User: A serine, the first of a pair in one loop, marks this site on orotate phosphoribosyltransferase from Parvibaculum lavamentivorans. The starting design is a 92-residue minibinder.

Target: MDQEKVLKEFEKAGALLRGHFILSSGLHSPVFLQKALVFMNPQRTGRLCKALAEKIRQEVKGPIDAIVSPAVGGIIPGYETARYMKVPAMYVEREQGEFVLRRGFPLTKGMRVVMVEDIVTTGLSSRECIEAIGKTGAKVVAAACLIDRSGGKAKVGTKLISLARIAIPAYAPDKLPKELAALPAEKPGSRHIA

Starting binder: GREEQIARVRRRLEREARRADGEIPDSQLRDDIELLMEAVIEAVARLDDAELRRLFAAASEDLRGVVIAFMRVLIELGVAESLREQLERMEQ

Predicted complex (target, then binder):
Amino acid sequence: MDQEKVLKEFEKAGALLRGHFILSSGLHSPVFLQKALVFMNPQRTGRLCKALAEKIRQEVKGPIDAIVSPAVGGIIPGYETARYMKVPAMYVEREQGEFVLRRGFPLTKGMRVVMVEDIVTTGLSSRECIEAIGKTGAKVVAAACLIDRSGGKAKVGTKLISLARIAIPAYAPDKLPKELAALPAEKPGSRHIA
Amino acid sequence: GREEQIARVRRRLEREARRADGEIPDSQLRDDIELLMEAVIEAVARLDDAELRRLFAAASEDLRGVVIAFMRVLIELGVAESLREQLERMEQ
């Protein structure tokens, strides 16, 4: 599945919107990603995660013992990717700001794992997830995501495999490009139920 | 030097972003925290205190706790003393 098809799947799900958006950060962007909407459709999720699993198998040498993901956003794509790879799916979750492996997941020393996220923004969550996995003695042999929205600038601490890589700009309110400023601004995901 | 100072700012802001992430279950807000953090780091690197004040004023009320935490870090590290008045007004 090429990058254009990946982005079209997100658009069809209403998960990639184009316009003029005022983000909660206060920054403005011509693009908004609402990633949870992708996973509402199991068939779409299956197509995307099958493609990611295939790319992981092509780009990672050697055995892969498990998929490990950061909760909550990574759980669904991590599980579905693991299903196609026929390996266990596990996740880390935050406790007081730190990712922790809980639930009795059997992630142990010497296991070779791939960390799967939905979308990589700056790489912060990915780096922290990889660090938490490393504390078990397991080895993260690659990271993977559906969309790298950093344009390849994200630093996750290992190889990052993505189905799509795009640079989504974000602008300070006083530094908008003319074409963006000409569009009516809106806050994404704000629904006023009549 | 300068690169070391920016690295220290990044590490401290990332810690505050992680703490806020654990307290805010909405993954969409997590992305916005990261975007704000990067914009703040860039403004610090440019020594642009006016941009810092504008960034923190423009953030959604949903990120108020994060904004306050970031401002405190920058003041504590001595990289944005001009934020003190804005922080005091926000903490009223």

How do they meet?

Advisor: All structures and binding effects here are computed, with no experimental test. That serine is target Ser24, touched by binder Asp32 and Ser60. The binder's helix 2 also runs past target Thr121 and Thr122, helix 1 faces target Arg94, Arg127 and Glu128, and helix 3 reaches target Asp174 and Lys175. Each step makes swaps in the template, the best binder so far, and is compared with it.

User: What does D32N/A59S do?

Advisor: Predicted affinity falls. In helix 2, Asn32 keeps the aspartate's hydrogen bond to the target's Ser24 backbone and adds bonds to Ser25. Binder Ser59, in a loop, also bonds to the Ser25 backbone. These added contacts leave the decline unexplained.

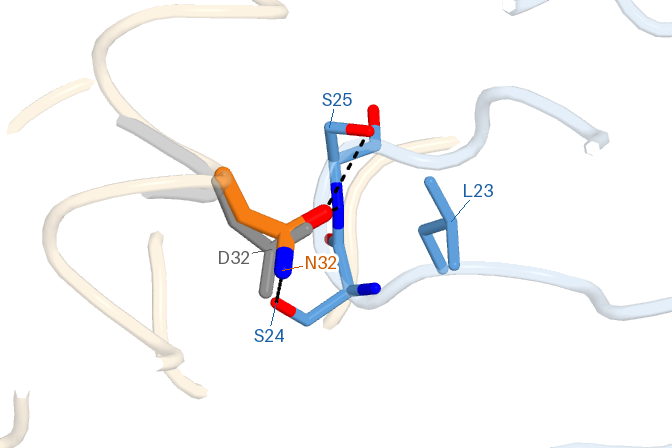
D32N beside target Leu23, Ser24 and Ser25, with the old side chain gray, the new one orange and the target blue. Here and below, any dashes link polar atoms that lie close in one sampled model; the discussion ignores those that don't recur across predictions.

User: And D32E/L35F, both in helix 2?

Advisor: That is a far poorer predicted binder. The longer Glu32 bonds to target Ser25 instead of the Ser24 backbone. Binder Leu35 rests against target Thr121, whereas Phe35 only grazes other residues. Either larger side chain may fit badly.

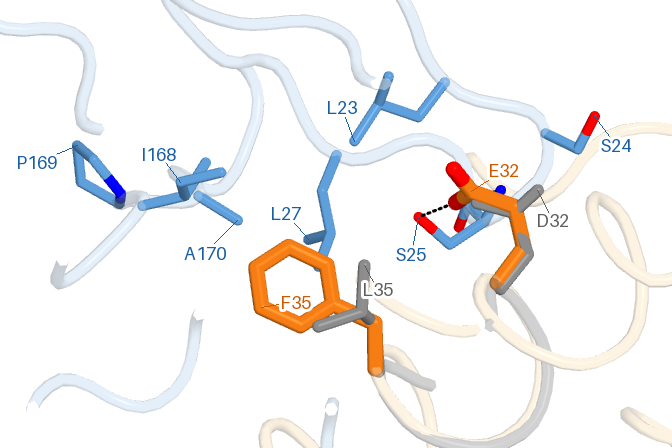
D32E/L35F with target Leu23, Ser24, Ser25, Leu27 and Ile168.

User: What about D32Y/E34T?

Advisor: It is much less likely to bind, by the model. No reliable pose emerges, so the new contacts are unknown. The swaps remove both Asp32 and the helix 2 glutamate that hydrogen-bonds to target Thr122 and Ser125, plausibly loosening separate anchors at once.

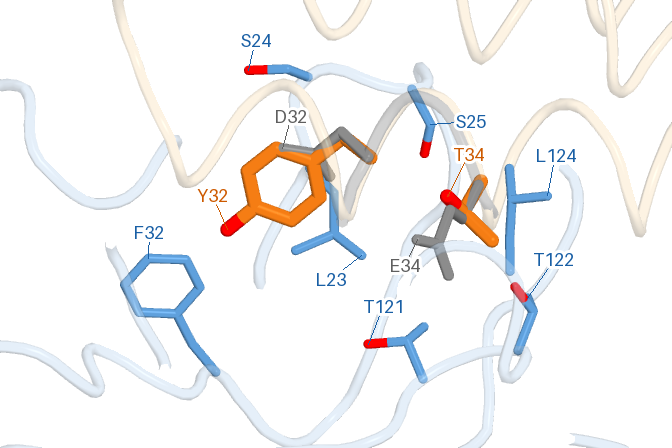
D32Y/E34T with target Ser24, Ser25, Thr121, Thr122 and Leu124.

User: How does E14W/R54S fare?

Advisor: It is predicted to impair binding. In helix 1, Trp14 still lies against target Leu124 and bonds to Glu128, but lacks the glutamate's salt bridge to Arg127. In helix 3, Ser54 gives up the arginine's bridge to target Asp174. Lost charge pairing may contribute.

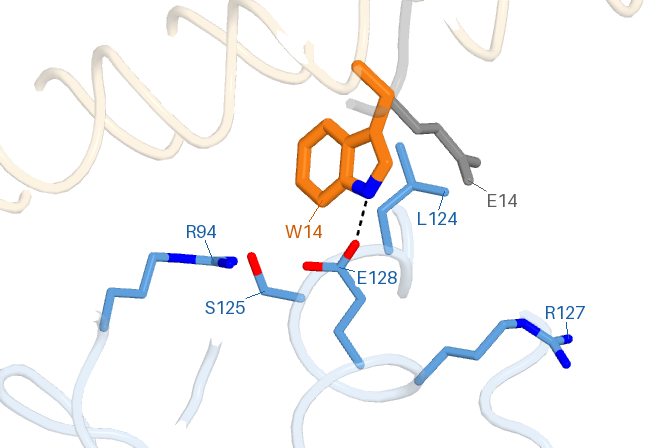
E14W with target Leu124, Arg127 and Glu128.

User: What happens with A17V/D31S?

Advisor: Predicted affinity drops. Val17 in helix 1 meets target Leu124 more fully than alanine does. Ser31 in helix 2 keeps a hydrogen bond to target Thr121 but loses the aspartate's salt bridge to Lys35, which may outweigh the added packing.

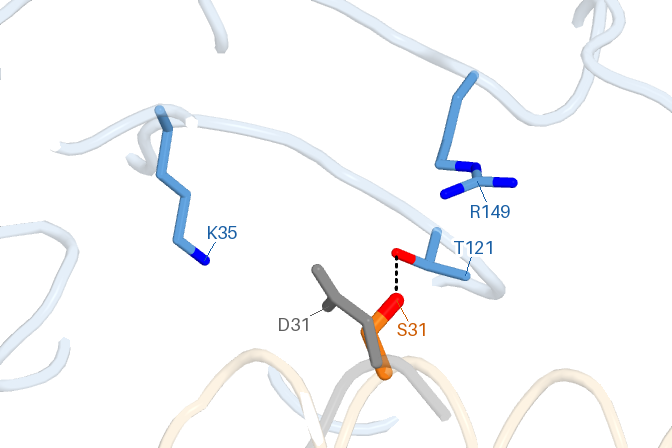
D31S with target Lys35, Thr121 and Arg149.

User: And S27D/D32H?

Advisor: This is a poorer predicted binder. Asp27 in helix 2 gains a bond to the target's Gly73 backbone, while His32 keeps the Ser24 backbone bond and also touches Leu23. The contacts offer no clear cause.

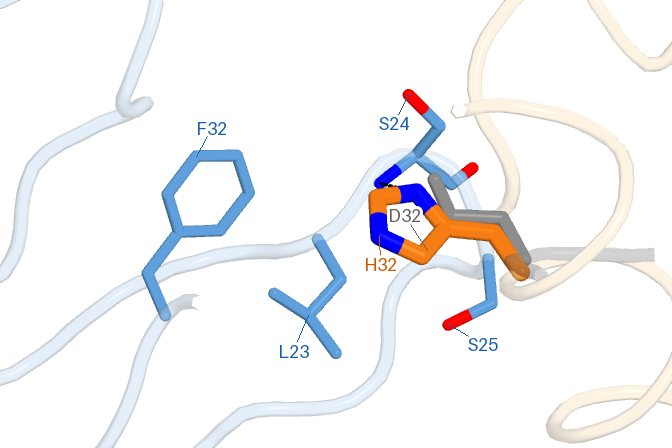
D32H with target Leu23, Ser24, Ser25 and Phe32.

User: What comes of D21Q/D32F?

Advisor: The model makes it less likely to bind. Gln21 in helix 1 trades a salt bridge with target Arg94 for a hydrogen bond to Ser125. The binder's new Phe32 packs more widely along the target's serine loop, but its ring cannot form the aspartate's hydrogen bond, a possible cost.

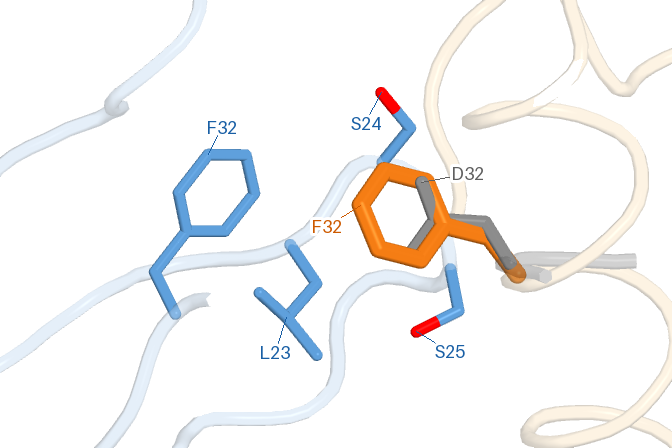
D32F with target Leu23, Ser24, Ser25 and Phe32.

User: How about Q28R/D32S?

Advisor: Predicted affinity falls. In helix 2, Gln28 lies against target Phe32 and bonds to the Leu33 backbone, while Arg28 finds no lasting contact. Ser32 loses the Ser24 backbone bond, and binder Asp31 loses its bridge to target Lys35. This stretch of helix appears less well held.

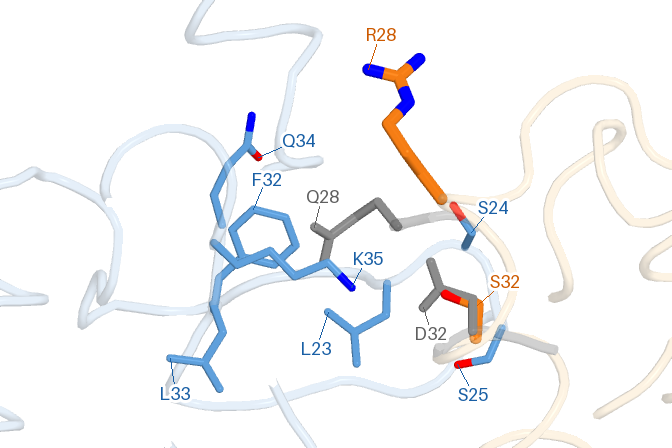
Q28R/D32S with target Ser24, Ser25, Phe32, Leu33 and Lys35.

User: What does D21K/E51T do?

Advisor: It is predicted to improve binding and becomes the template. Lys21 replaces the aspartate's bridge to target Arg94 with one to Glu128 and a hydrogen bond to Ser125, despite sitting near Arg94's like charge. Thr51 in helix 3 bonds to target Asp174, and binder Asp48 takes over the old glutamate's pairing with Lys175. Binder Arg18 also reaches target Glu131. Positive charge may suit these target glutamates, though neither swap is isolated.

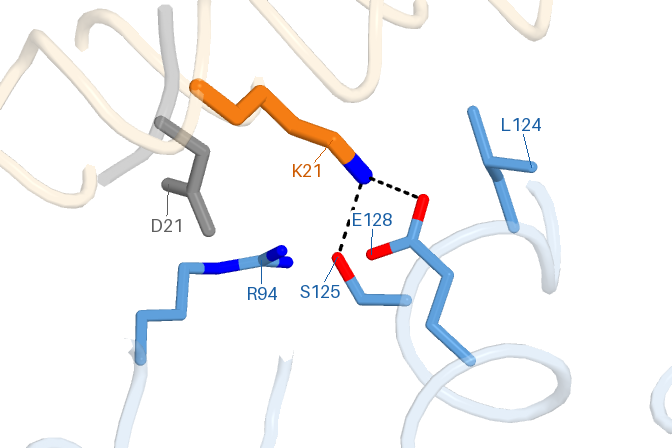
D21K with target Arg94, Leu124, Ser125 and Glu128.

User: And P25K/R54K?

Advisor: Predicted affinity rises, so these swaps join the template. Neither proline nor lysine at binder loop position 25 holds a contact with the target, and Lys54 keeps the arginine's bridge to target Asp174. Binder Ser27 now bonds to target Lys35, and binder Lys21 settles against Arg94. The benefit may be indirect, perhaps through a more flexible loop.

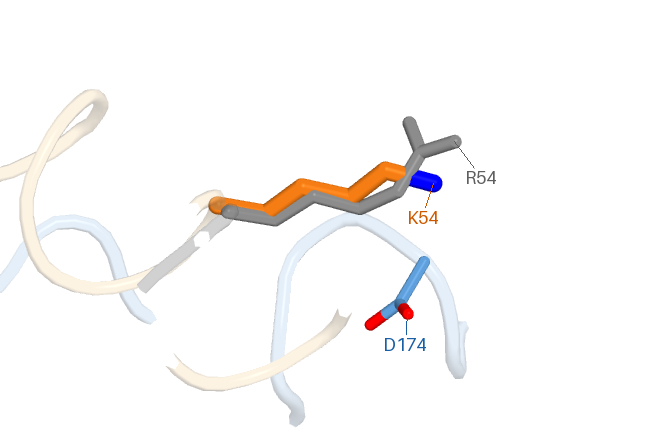
R54K with target Asp174.

User: What about R18N/K21R in helix 1?

Advisor: The result is a poorer predicted binder. Arg18 forms salt bridges with target Glu98, Glu128 and Glu131, whereas Asn18 merely touches Glu128. Arg21 keeps the lysine's Glu128 bridge, but both it and binder Glu34 lack the template's bonds to target Ser125. Any of these losses could contribute.

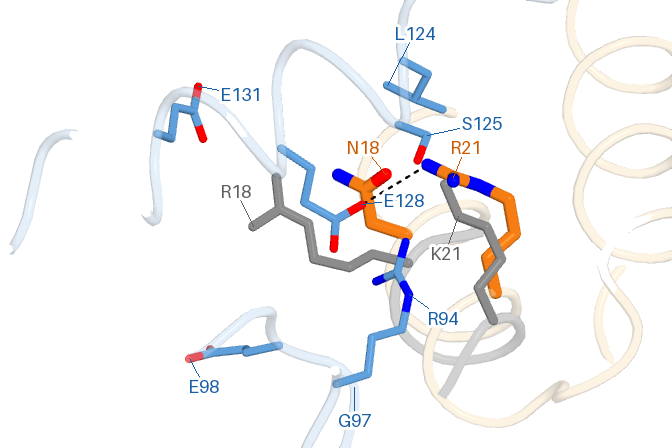
R18N/K21R with target Arg94, Glu98, Ser125, Glu128 and Glu131.

User: How does R18L/K54V compare?

Advisor: Predicted affinity is about the same, and the template stays. Leu18 packs against target Leu124 and Glu128, and Val54 against target Pro173 and Asp174. Both lose their salt bridges, so nonpolar contact seems able to substitute for charge pairing here.

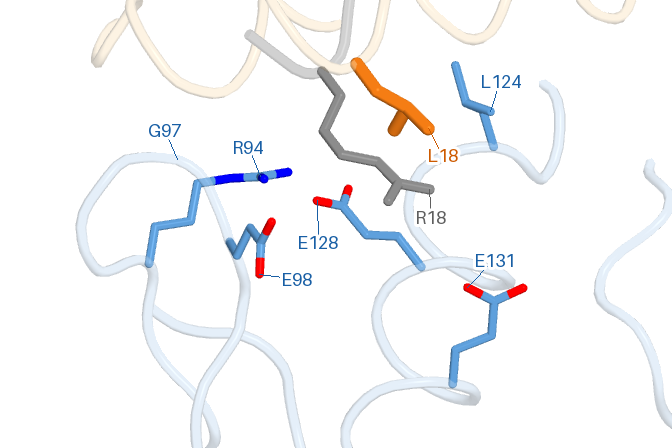
R18L with target Glu98, Leu124, Glu128 and Glu131.

User: What happens with E14K/L36E?

Advisor: Predicted affinity falls sharply. Lys14 loses the glutamate's contacts with target Leu124 and Arg127, perhaps repelled by the arginine. In helix 2, Leu36 only brushes the target, while Glu36 bonds to target Ser25. Replacing that leucine with a charge might disturb the binder's own packing.

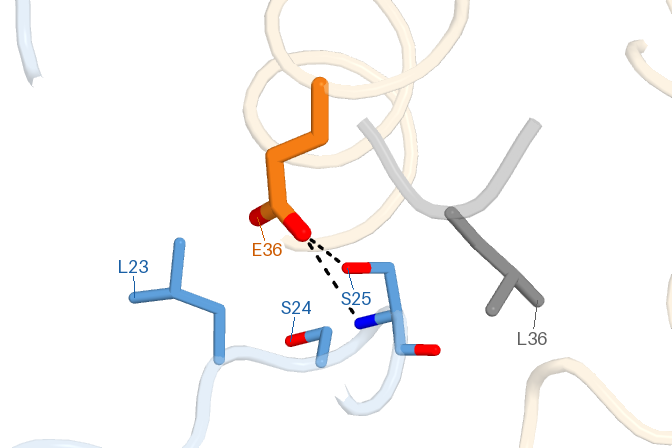
L36E with target Leu23, Ser24 and Ser25, the old binder laid onto the new pose.

User: And L35M/A58K?

Advisor: The model finds it about as likely to bind, so neither swap is kept. Flexible Met35 retains the contact with target Thr121 and extends to Leu23, Leu27 and Arg149. Lys58 in helix 3 touches target Pro173 instead of Gly26. Binder Asp32 loses its Ser24 backbone bond, which may offset the extra packing.

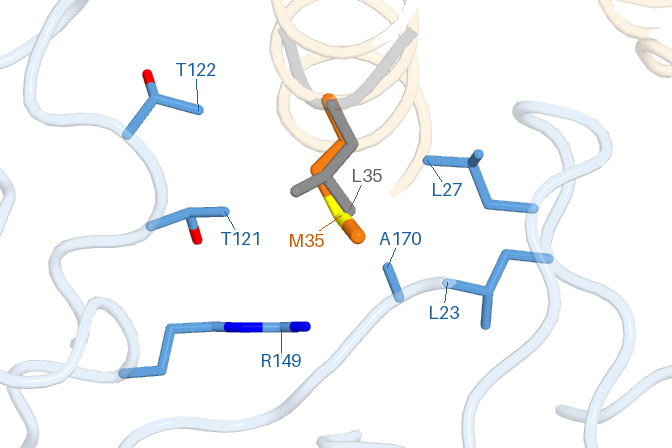
L35M with target Leu23, Leu27, Thr121 and Arg149.

User: What comes of R18V/S27E?

Advisor: Predicted binding is essentially unchanged, as is the template. Val18, like leucine, trades salt bridges for packing against target Leu124. Glu27 exchanges the serine's bond to target Lys35 for bonds to the Val72 and Gly73 backbone, but approaches the like-charged Asp118. Gains and losses may cancel.

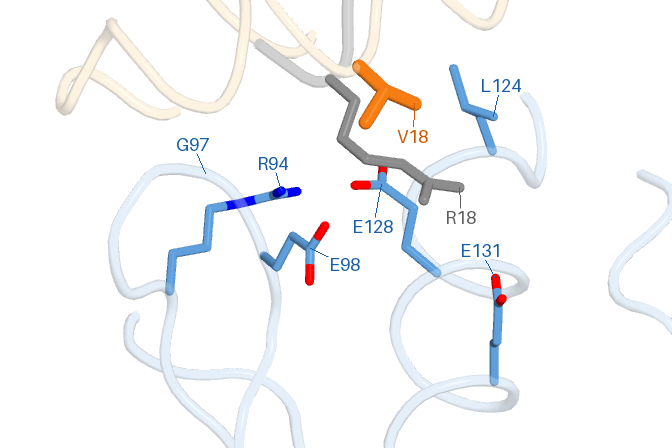
R18V with target Glu98, Leu124, Glu128 and Glu131.

User: How about E34A/L36E?

Advisor: It is predicted to impair binding severely. Ala34 still touches target Thr122 but cannot make the glutamate's hydrogen bonds to Thr122 and Ser125. Glu36 rests against target Ser25. Each position has already featured in a large decline, so either could be responsible.

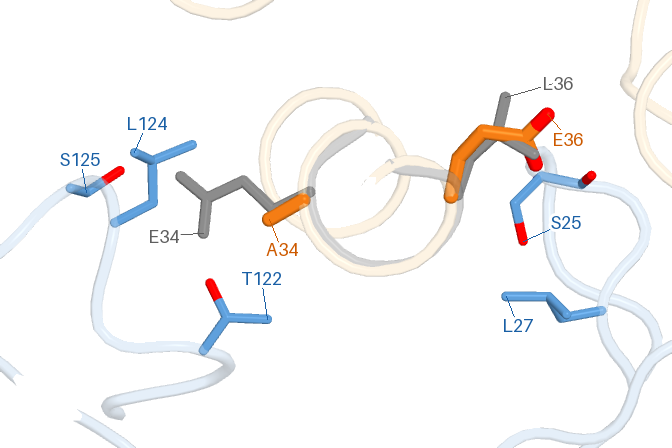
E34A/L36E with target Ser25, Thr122, Leu124 and Ser125.

User: And L35I/L63Y?

Advisor: This is a poorer predicted binder. Ile35 keeps target Thr121 and adds Leu27. In a binder loop, Tyr63 presses against target Ser24 and Ser25, which the leucine only skims. Binder Asp32 loses its contacts with those serines, suggesting that the bulky ring displaces it.

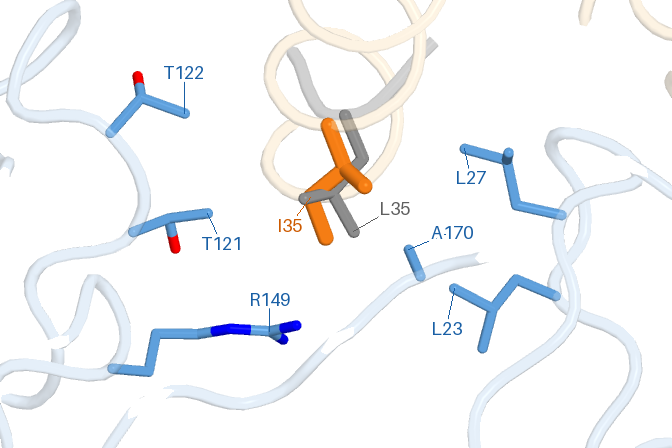
L35I with target Leu23, Leu27, Thr121 and Arg149.

User: Which design comes out best?

Advisor: The template carrying D21K/P25K/E51T/R54K is a far better predicted binder than the start, with a confidently modelled interface.

Final binder: GREEQIARVRRRLEREARRAKGEIKDSQLRDDIELLMEAVIEAVARLDDATLRKLFAAASEDLRGVVIAFMRVLIELGVAESLREQLERMEQ

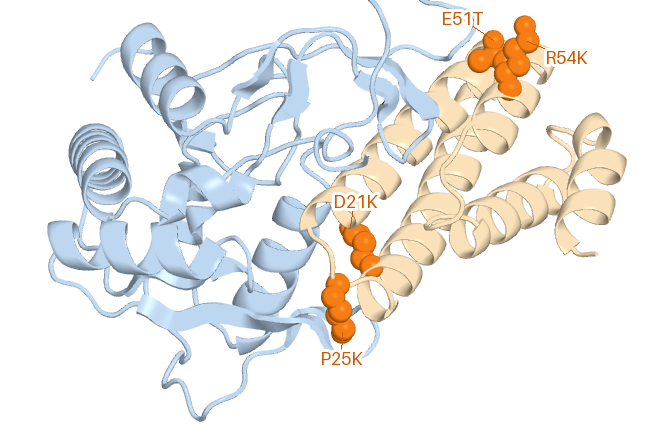
The final complex, with the target pale blue, the binder pale orange and side chains that differ from the start as orange spheres.

User: What does this target want from a binder?

Advisor: The predictions favor a polar helix 2, with Asp32 against target Ser24 and Ser25, Glu34 bonding to target Thr122 and Ser125, Gln28 at the target's Leu33 backbone and Asp31 paired with target Lys35. Binder position 35 suits leucine or methionine against target Thr121.

On helix 1, they favor Glu14 opposite target Arg127 and Lys21 reaching target Glu128, while position 18 accepts arginine, leucine or valine. On helix 3, Thr51 and Lys54 meet target Asp174, with valine also tolerated at 54.

They argue against replacing binder Asp32 or Glu34, reversing the charge at 14, putting glutamate at 36, or placing aromatic rings at 35 or 63. Because every swap comes with a partner, each single-position preference is an inference, and extra contacts alone do not promise higher predicted affinity.